Scientist: A tryptophan sits in a strand of this site on HpxZ, a Streptomyces oxalurate catabolism protein, with loops and alanine-rich helices nearby.

The target is: MAADVPAHAPSARINHPDVVAEVTALADAYEAALTGNDIPVLDALFWDGPHTVRLGATEELFGAEEIAAFRRGRPAAGLDRTRTRIEVTTFGTDFAVTTTVFVRAGVPGVGRQSQTWVRLPEGWRVVAAHVSQRPGAGTDRPAPVSPHPPVPVPPSCAQPPRVYAPDHPTDEQGTRP

The starting minibinder is: SQREKAEEGAYSLLLYYKRSFDSATSTKLVRKVLKKVRESPPYRRSPRVREAYDEVLELVRRR

This is the structural model for those sequences.
């Protein structure tokens, strides 16, 4: 009877589509609650326990109590942001990592946020979070080059239809978030 | 707007619970989430958030 178990049952699979979709929907709910400054919903998405960790650009918060107090004291202004990349990786049905890169209007550089999600009896919760800011790349050194970067190949690698041929150039933007 | 973003987040969280509710779900812990949503501004401002809240609450009550 074990022979009838699908080889890709969700409990054994990395990035099962149903699990990825579930965590993606929650990451989107988090983003909406953050940019909407909905503190009770933000608190509901974080694990309500003493071991939850949130590292911010200027603060280190240990335990749900410190995280909730920080949110209540944070100004409502300045929370808007745009995600430019979203990665969701799931391991089985109960563990996930979400990683985003984001920008804020008028702020140089990029923000980065990694969140570890665990499915608990109350649903998926963030159990660890880290937010950092990389400053603008003006006079800085070029970023290190990885032999095999995880970033998708830019669509600009094949842009012949818009360059000079018989037609106009197109504003080509990456196809990733 | 900040209000629209907050409404979307609260609604999406409730939709998650409506869709994921099953026999293994802890109703006590879902009630804690519902309490948080009830405290949030979108609950007071948005009929569709209140409707989604009521749908999740009904699932909890049937258990």
């Amino acid at each position: 009877m074990a022979a009838d178990v699908p080889a890709h049952a969700p409990s054994a699979r990395i990035n099962h589509p149903d699990v990825v979709a579930e965590v993606t929907a929650l990451a989107d709910a988090y983003e909406a609650a953050l940019t909407g400054n909905d503190i009770p919903v933000l608190d509901a998405l974080f694990w309500d326990g003493p071991h939850t960790v949130r590292l911010g650009a200027t603060e280190e918060l240990f335990g749900a109590e410190e995280i909730a107090a920080f949110r209540r004291g944070r100004p409502a202004a300045g929370l808007d942001r745009t995600r430019t990349r979203i990665e969701v990786t799931t391991f089985g049905t109960d563990f996930a990592v979400t990683t985003t890169v984001f920008v804020r209007a008028g702020v140089p550089g990029v923000g980065r946020q990694s969140q570890t999600w665990v499915r608990l009896p109350e649903g998926w919760r963030v159990v660890a979070a880290h937010v950092s800011q990389r400053p603008g790349a003006g006079t800085d050194r070029p970023a290190p080059v990885s032999p095999h970067p995880p970033v998708p190949v830019p669509p600009s690698c094949a842009q012949p239809p818009r360059v000079y041929a018989p037609d106009h150039p197109t504003d080509e933007q990456g196809t990733r978030p | 707007s900040q209000r629209e973003k907050a409404e979307e987040g609260a609604y999406s969280l409730l939709l998650y619970y409506k869709r994921s509710f099953d026999s293994a779900t802890s109703t006590k812990l879902v009630r804690k989430v519902l309490k948080k949503v009830r405290e949030s501004p979108p609950y007071r401002r948005s009929p569709r958030v209140r409707e989604a809240y009521d749908e999740v609450l009904e699932l909890v009550r049937r258990r």

Colleague: Every structure and binding verdict here is computed, with nothing measured. Each mutant is built on the incumbent, the best design so far, and compared with it.

Scientist: What about L13V with L29F? The binder's L13, in helix 1, rests on target L45, and its L29, in helix 2, on target E122.

Colleague: The mutant ranks far worse, with no reliable pose. Valine may reach too little or phenylalanine crowd the target loop.

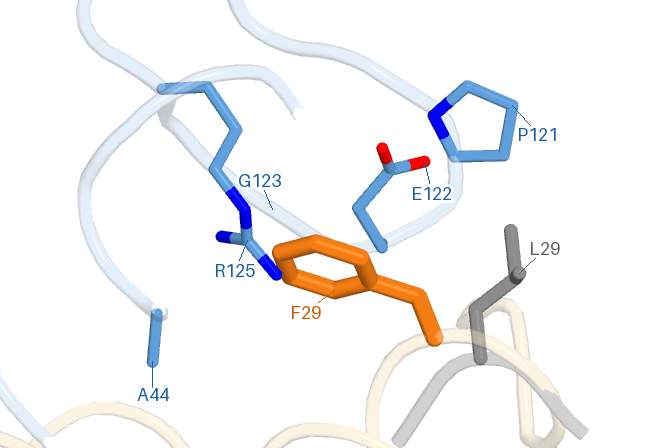
L29F overlaid on the earlier pose near target P121, E122 and R125, with old side chains gray, new ones orange and target residues blue. The close-ups each come from a single predicted structure, whose polar contacts are dashed; the text goes by what most predictions agree on, which may be fewer bonds.

Scientist: And Y17L, K36E and S40N? Y17 hydrogen-bonds to target R125 and the E122 backbone. K36 lies against target P40 and A44, and loop residue S40 against P40.

Colleague: Predicted binding is far weaker, and the placement is uncertain. Leucine cannot make tyrosine's side-chain hydrogen bonds, and glutamate may be repelled by nearby target aspartates.

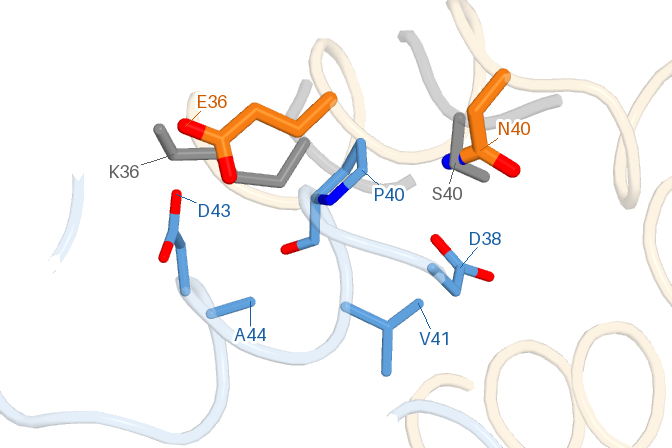
K36E and S40N beside target D38, P40 and D43.

Scientist: Take Q2H, A6Y and S40R. Q2 and A6, early in helix 1, both touch target G36, while S40 meets target P40.

Colleague: This scores far below the incumbent, without a dependable pose. Tyrosine may be too large where alanine sits against glycine, though any of the swaps could be responsible.

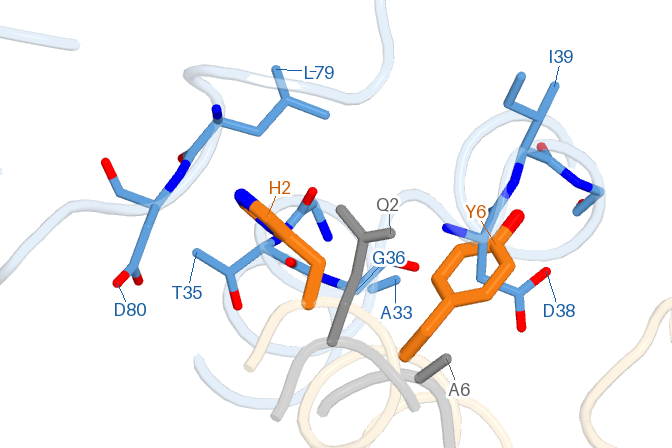
Q2H and A6Y overlaid on the earlier pose around target T35, G36 and D38.

Scientist: How about Q2V and K36Y, replacing the residues on target G36 and on P40 and A44?

Colleague: The modelled interface deteriorates sharply. No trustworthy pose emerges, so contacts cannot say why.

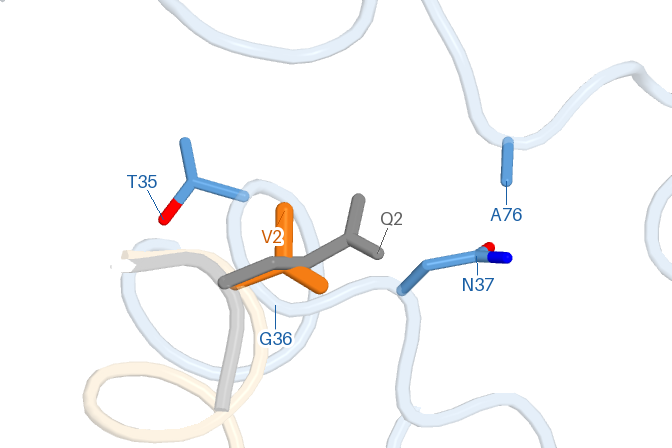
Q2V overlaid on the earlier pose near target G36 and A76.

Scientist: What of Q2R and A24R? Q2 touches target G36, and loop residue A24 has no lasting partner.

Colleague: The pair ranks better and becomes the incumbent. R2 keeps G36 and hydrogen-bonds to the target's A76 backbone. R24 forms a salt bridge with target D94, despite the positive R119 nearby. Arginine's reach plausibly helps at either position.

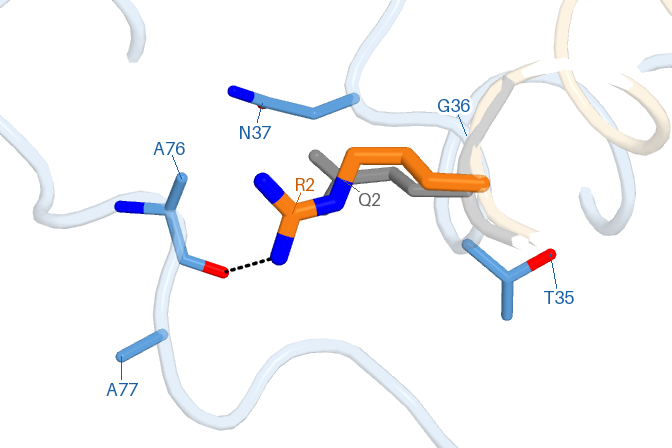
Q2R near target G36 and A76.

Scientist: Then S26L and V30E? Loop residue S26 lies on target P121, with a hydrogen bond between their backbones, and V30 grazes target E122.

Colleague: That is computed to be strongly unfavorable, and the pose is unresolved. A glutamate beside E122 could be repelled, or leucine could disturb the binder's loop.

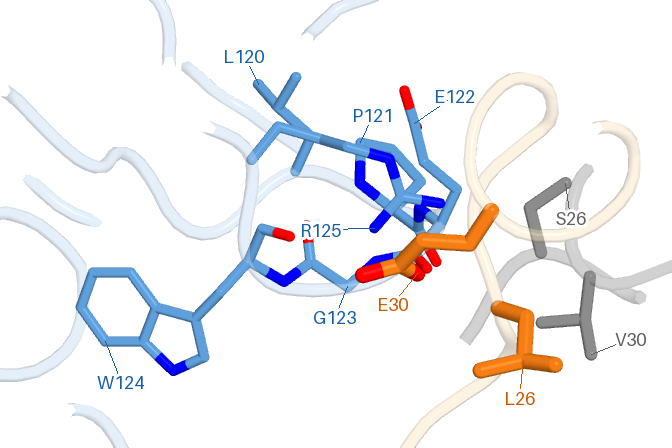
S26L and V30E overlaid on the earlier pose by target P121 and E122.

Scientist: Consider R2N, Y16F and S40I. R2 reaches target G36 and A76, and S40 touches target P40. Y16 nestles among target E22, L26, G123 and the tryptophan, W124, hydrogen-bonding to its backbone.

Colleague: Predicted binding is much weaker, with no convincing placement. Phenylalanine keeps the ring but lacks the hydroxyl, a plausible cost that the other swaps obscure.

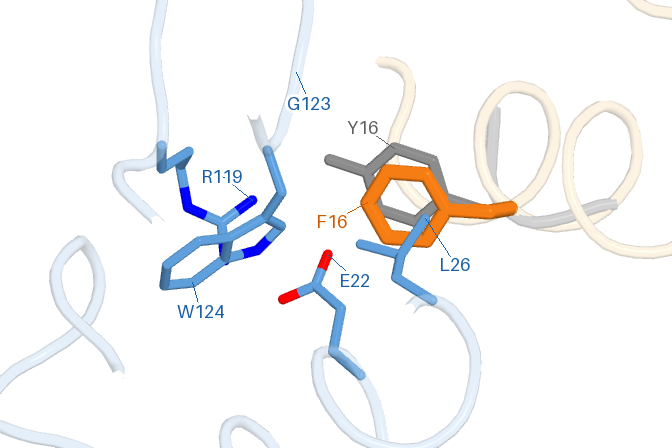
Y16F overlaid on the earlier pose among target E22, L26 and W124.

Scientist: And K5N, R19K and V60A? Only K5, in helix 1, has a steady partner, target T35.

Colleague: The modelled interface improves, so all three carry forward. N5 hydrogen-bonds to T35, and binder S20 now bonds to target E22. A short amide may suit threonine's hydroxyl, although K19 and A60, still without contacts, could contribute indirectly.

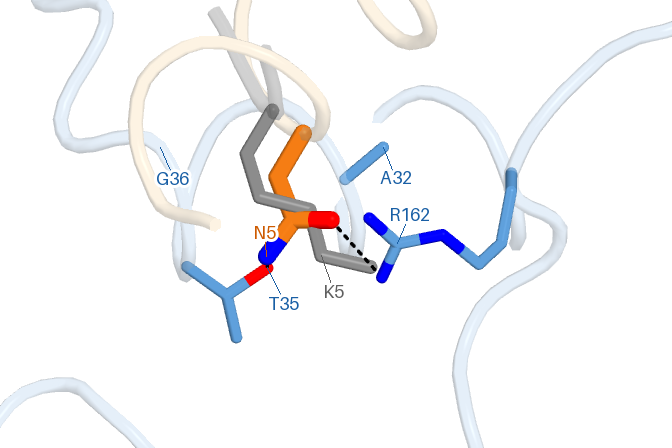
K5N beside target T35 and G36.

Scientist: What do L13I and L29H do? L13 now only brushes a nonpolar patch including target V41 and L45, and L29 covers target P121 and E122.

Colleague: They score far below the incumbent. I13 settles on V41 and L45, but H29 keeps only E122. Binder Y17 loses its packing on E122, and the S20 and R24 links vanish. Better local packing may come at the cost of the wider fit.

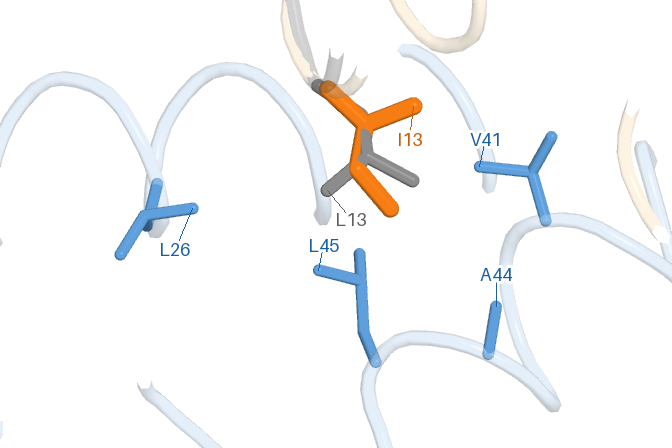
L13I against target L26, V41 and L45.

Scientist: Suppose S12A, Y17N and E39A. S12 touches target A29, Y17 bonds to target E122 and R125, and E39 leans on target P40.

Colleague: The mutant ranks much worse. A12 keeps its contact, A39 scarcely reaches P40, and N17 holds nothing steadily. Binder S20, R24 and S26 lose their bonds too, though K32 gains target D48. Asparagine is probably too short to replace tyrosine.

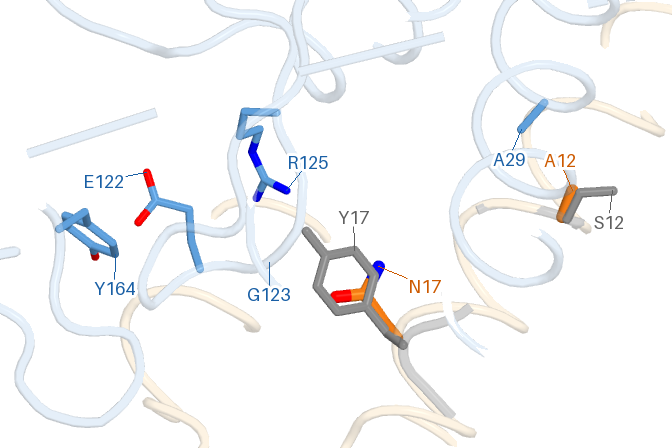
Y17N and S12A with target A29, E122 and R125.

Scientist: How do E4A and A6S fare? E4 has no steady contact, and A6 sits on target G36.

Colleague: They are computed to be very unfavorable. S6 touches target G36 and D38, A4 stays unengaged, and binder S20 loses target E22. These contacts hardly explain so large a drop.

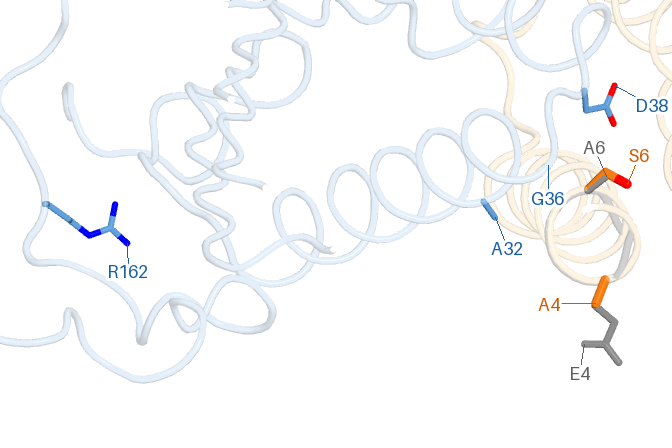
A6S and E4A near target G36 and D38.

Scientist: What about A6N with E8A, where A6 meets target G36 and E8 meets target A32?

Colleague: Predicted binding is again far weaker. N6 gains a hydrogen bond to the G36 backbone, but A8 hardly reaches A32, and binder R2 and N5 lose packing. A salt bridge from binder D22 to target R119 does not compensate. Helix 1 may sit best with alanine at position 6.

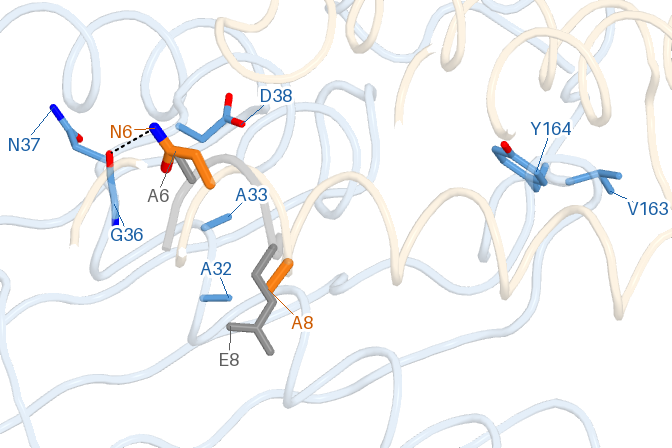
A6N and E8A by target A32 and G36.

Scientist: And N5W with E8D? N5 bonds to target T35, and E8 rests on target A32.

Colleague: The score falls far below the incumbent's, and no pose is credible. Tryptophan may be too bulky, while aspartate is shorter than glutamate and less suited to helices.

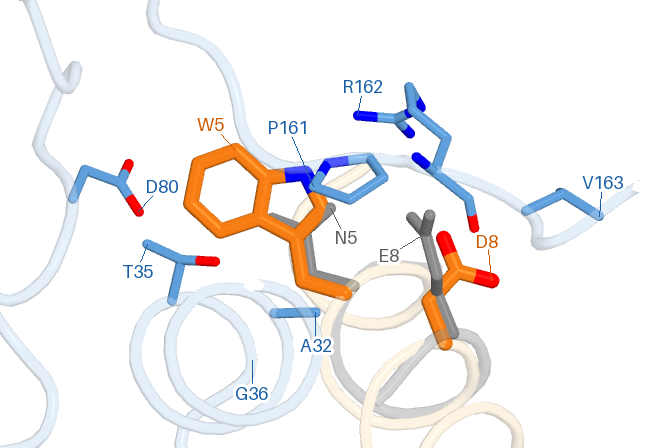
N5W and E8D overlaid on the earlier pose near target A32 and T35.

Scientist: Take V33T and P42A. V33, in helix 2, skims target A44, E122 and R125, while P42, in helix 3, lies on target D38.

Colleague: This ranks better and is the new incumbent. T33 hydrogen-bonds to R125, while A42 only grazes D38. Binder D22 and K36 gain salt bridges to target R119 and D48, though R2 and S40 shed some packing. Threonine adds a hydroxyl within valine's shape, which likely helps, but P42A may share the credit.

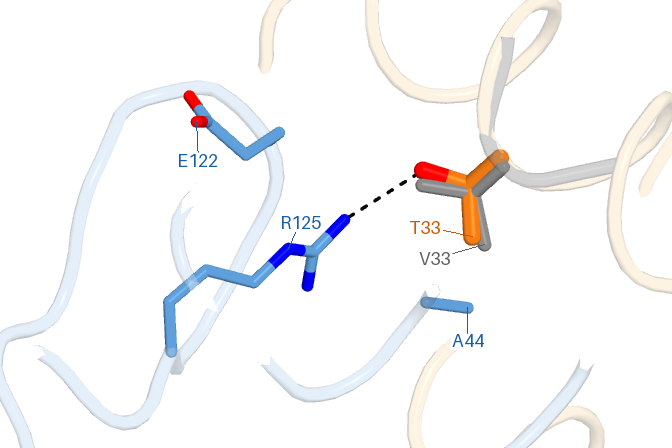
V33T beside target A44, E122 and R125.

Scientist: What of R2A and E39R? R2 contacts target G36 and the A76 backbone, and E39 contacts target P40.

Colleague: The ranking is about level, so the incumbent stays. A2 loses the hydrogen bond, while R39 still lies on P40. That suggests neither the bond nor the charge at 39 is essential, unless the swaps offset each other.

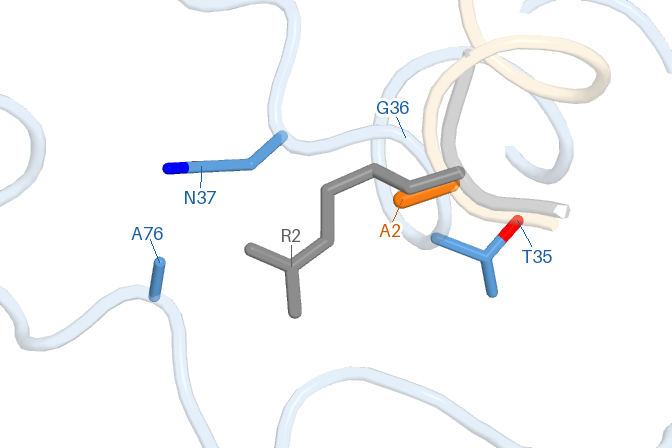
R2A near target G36 and A76.

Scientist: Then Y16V, T33E and E39Y? Y16 bonds to the target's W124 backbone, T33 to target R125, and E39 touches target P40.

Colleague: The modelled interface deteriorates badly. V16 touches only target A25 and L26, Y39 barely meets P40, and binder Y17 loses E122. E33 forms a salt bridge with R125 but nears the negative target D48. Losing the ring at 16 is a likely cause.

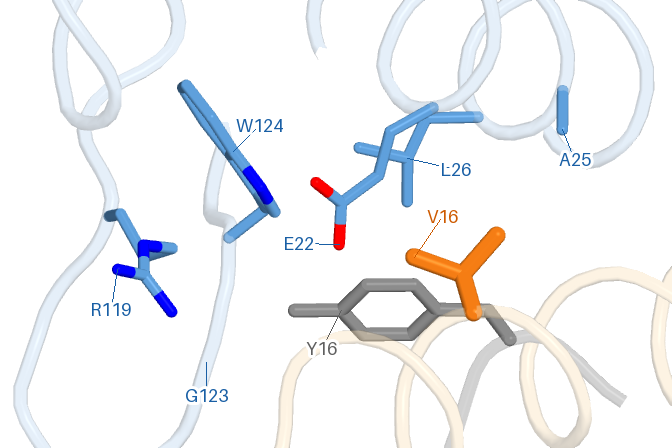
Y16V among target A25, L26 and W124.

Scientist: How about E8I, A10V and S26E? E8 rests on target A32, A10 brushes target D38 and V41, and S26 pairs with target P121.

Colleague: The mutant ranks worse. I8 keeps A32, V10 packs against V41, and E26 preserves the backbone bond, which needs no particular side chain. Binder S20 loses target E22, but the cause is otherwise unclear.

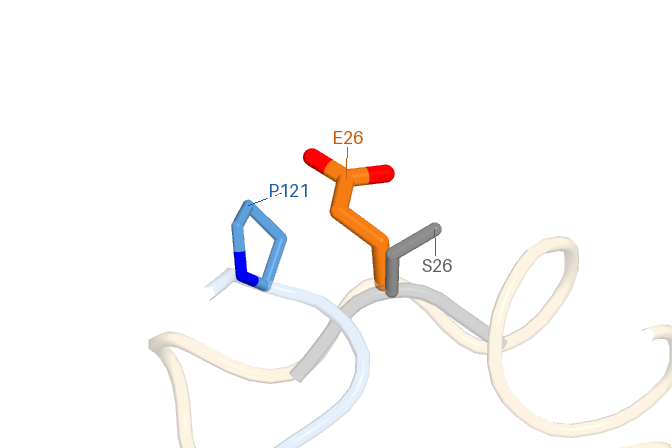
S26E at target P121, with the old binder overlaid on the new pose.

Scientist: And L29M with K36T? L29 lies on target E122, while K36 touches target A44 and pairs with D48.

Colleague: Predicted binding is essentially unchanged, and neither swap is kept. M29 holds E122, and T36 trades its contacts for target P40. Flexible methionine seems a fair substitute for leucine, and the salt bridge looks dispensable.

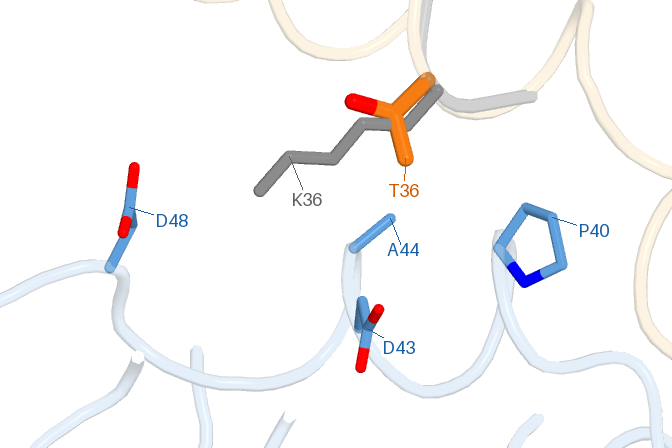
K36T near target P40, A44 and D48.

Scientist: What about E8N, L29A and S40N? E8 meets target A32, L29 meets target E122, and S40 now hydrogen-bonds to target D38.

Colleague: It scores far below the incumbent. N40 keeps its bond and A29 its contact, but N8 scarcely touches A32, and the salt bridges from binder D22 and K36 disappear. The shorter side chains may loosen the fit.

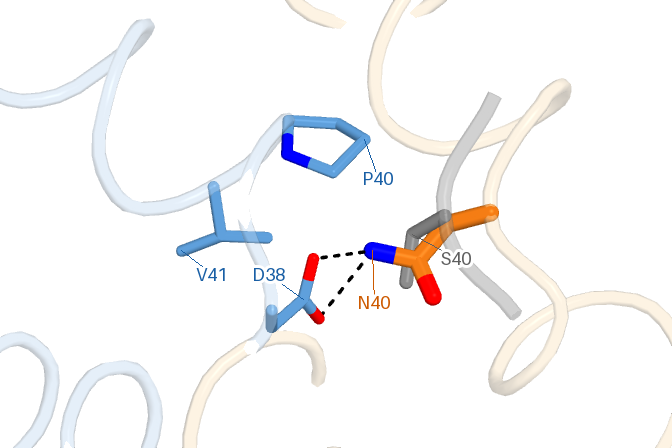
S40N beside target D38 and P40.

Scientist: Which design comes out best?

Colleague: The one carrying Q2R, K5N, R19K, A24R, V33T, P42A and V60A. It ranks far better than the start, with a confidently predicted interface.

Its sequence is: SRRENAEEGAYSLLLYYKKSFDSRTSTKLVRKTLKKVRESPAYRRSPRVREAYDEVLELARRR

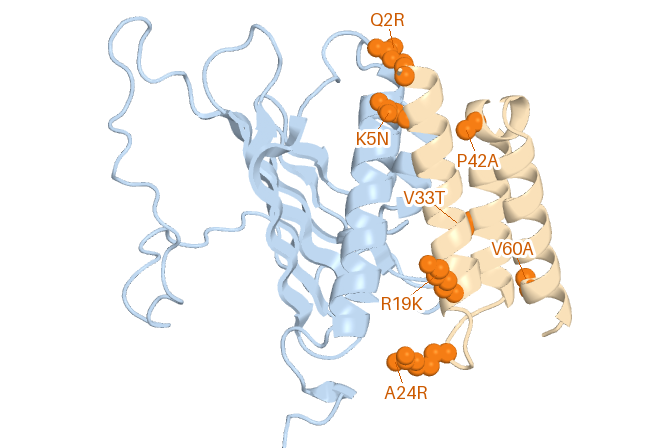
The final complex, target pale blue and binder pale orange, with changed side chains as orange spheres.

Scientist: So what does this target want?

Colleague: The predictions favor tyrosines at binder positions 16 and 17, bonding to the target's W124 and E122 backbones and to R125. Around them, they favor leucine at 13, leucine or methionine at 29, serine at 26 against target P121, threonine at 33 for R125, and arginine at 24 for D94. Along the target's A32 to G36 stretch, they prefer N5, a small A6 and E8. Positions 2, 36 and 39 tolerate some swaps.

They argue against replacing either tyrosine, putting rings at 5, 6 or 29, shortening 8, or adding glutamate at 30 or 33. Every swap comes with others, so each preference remains an inference.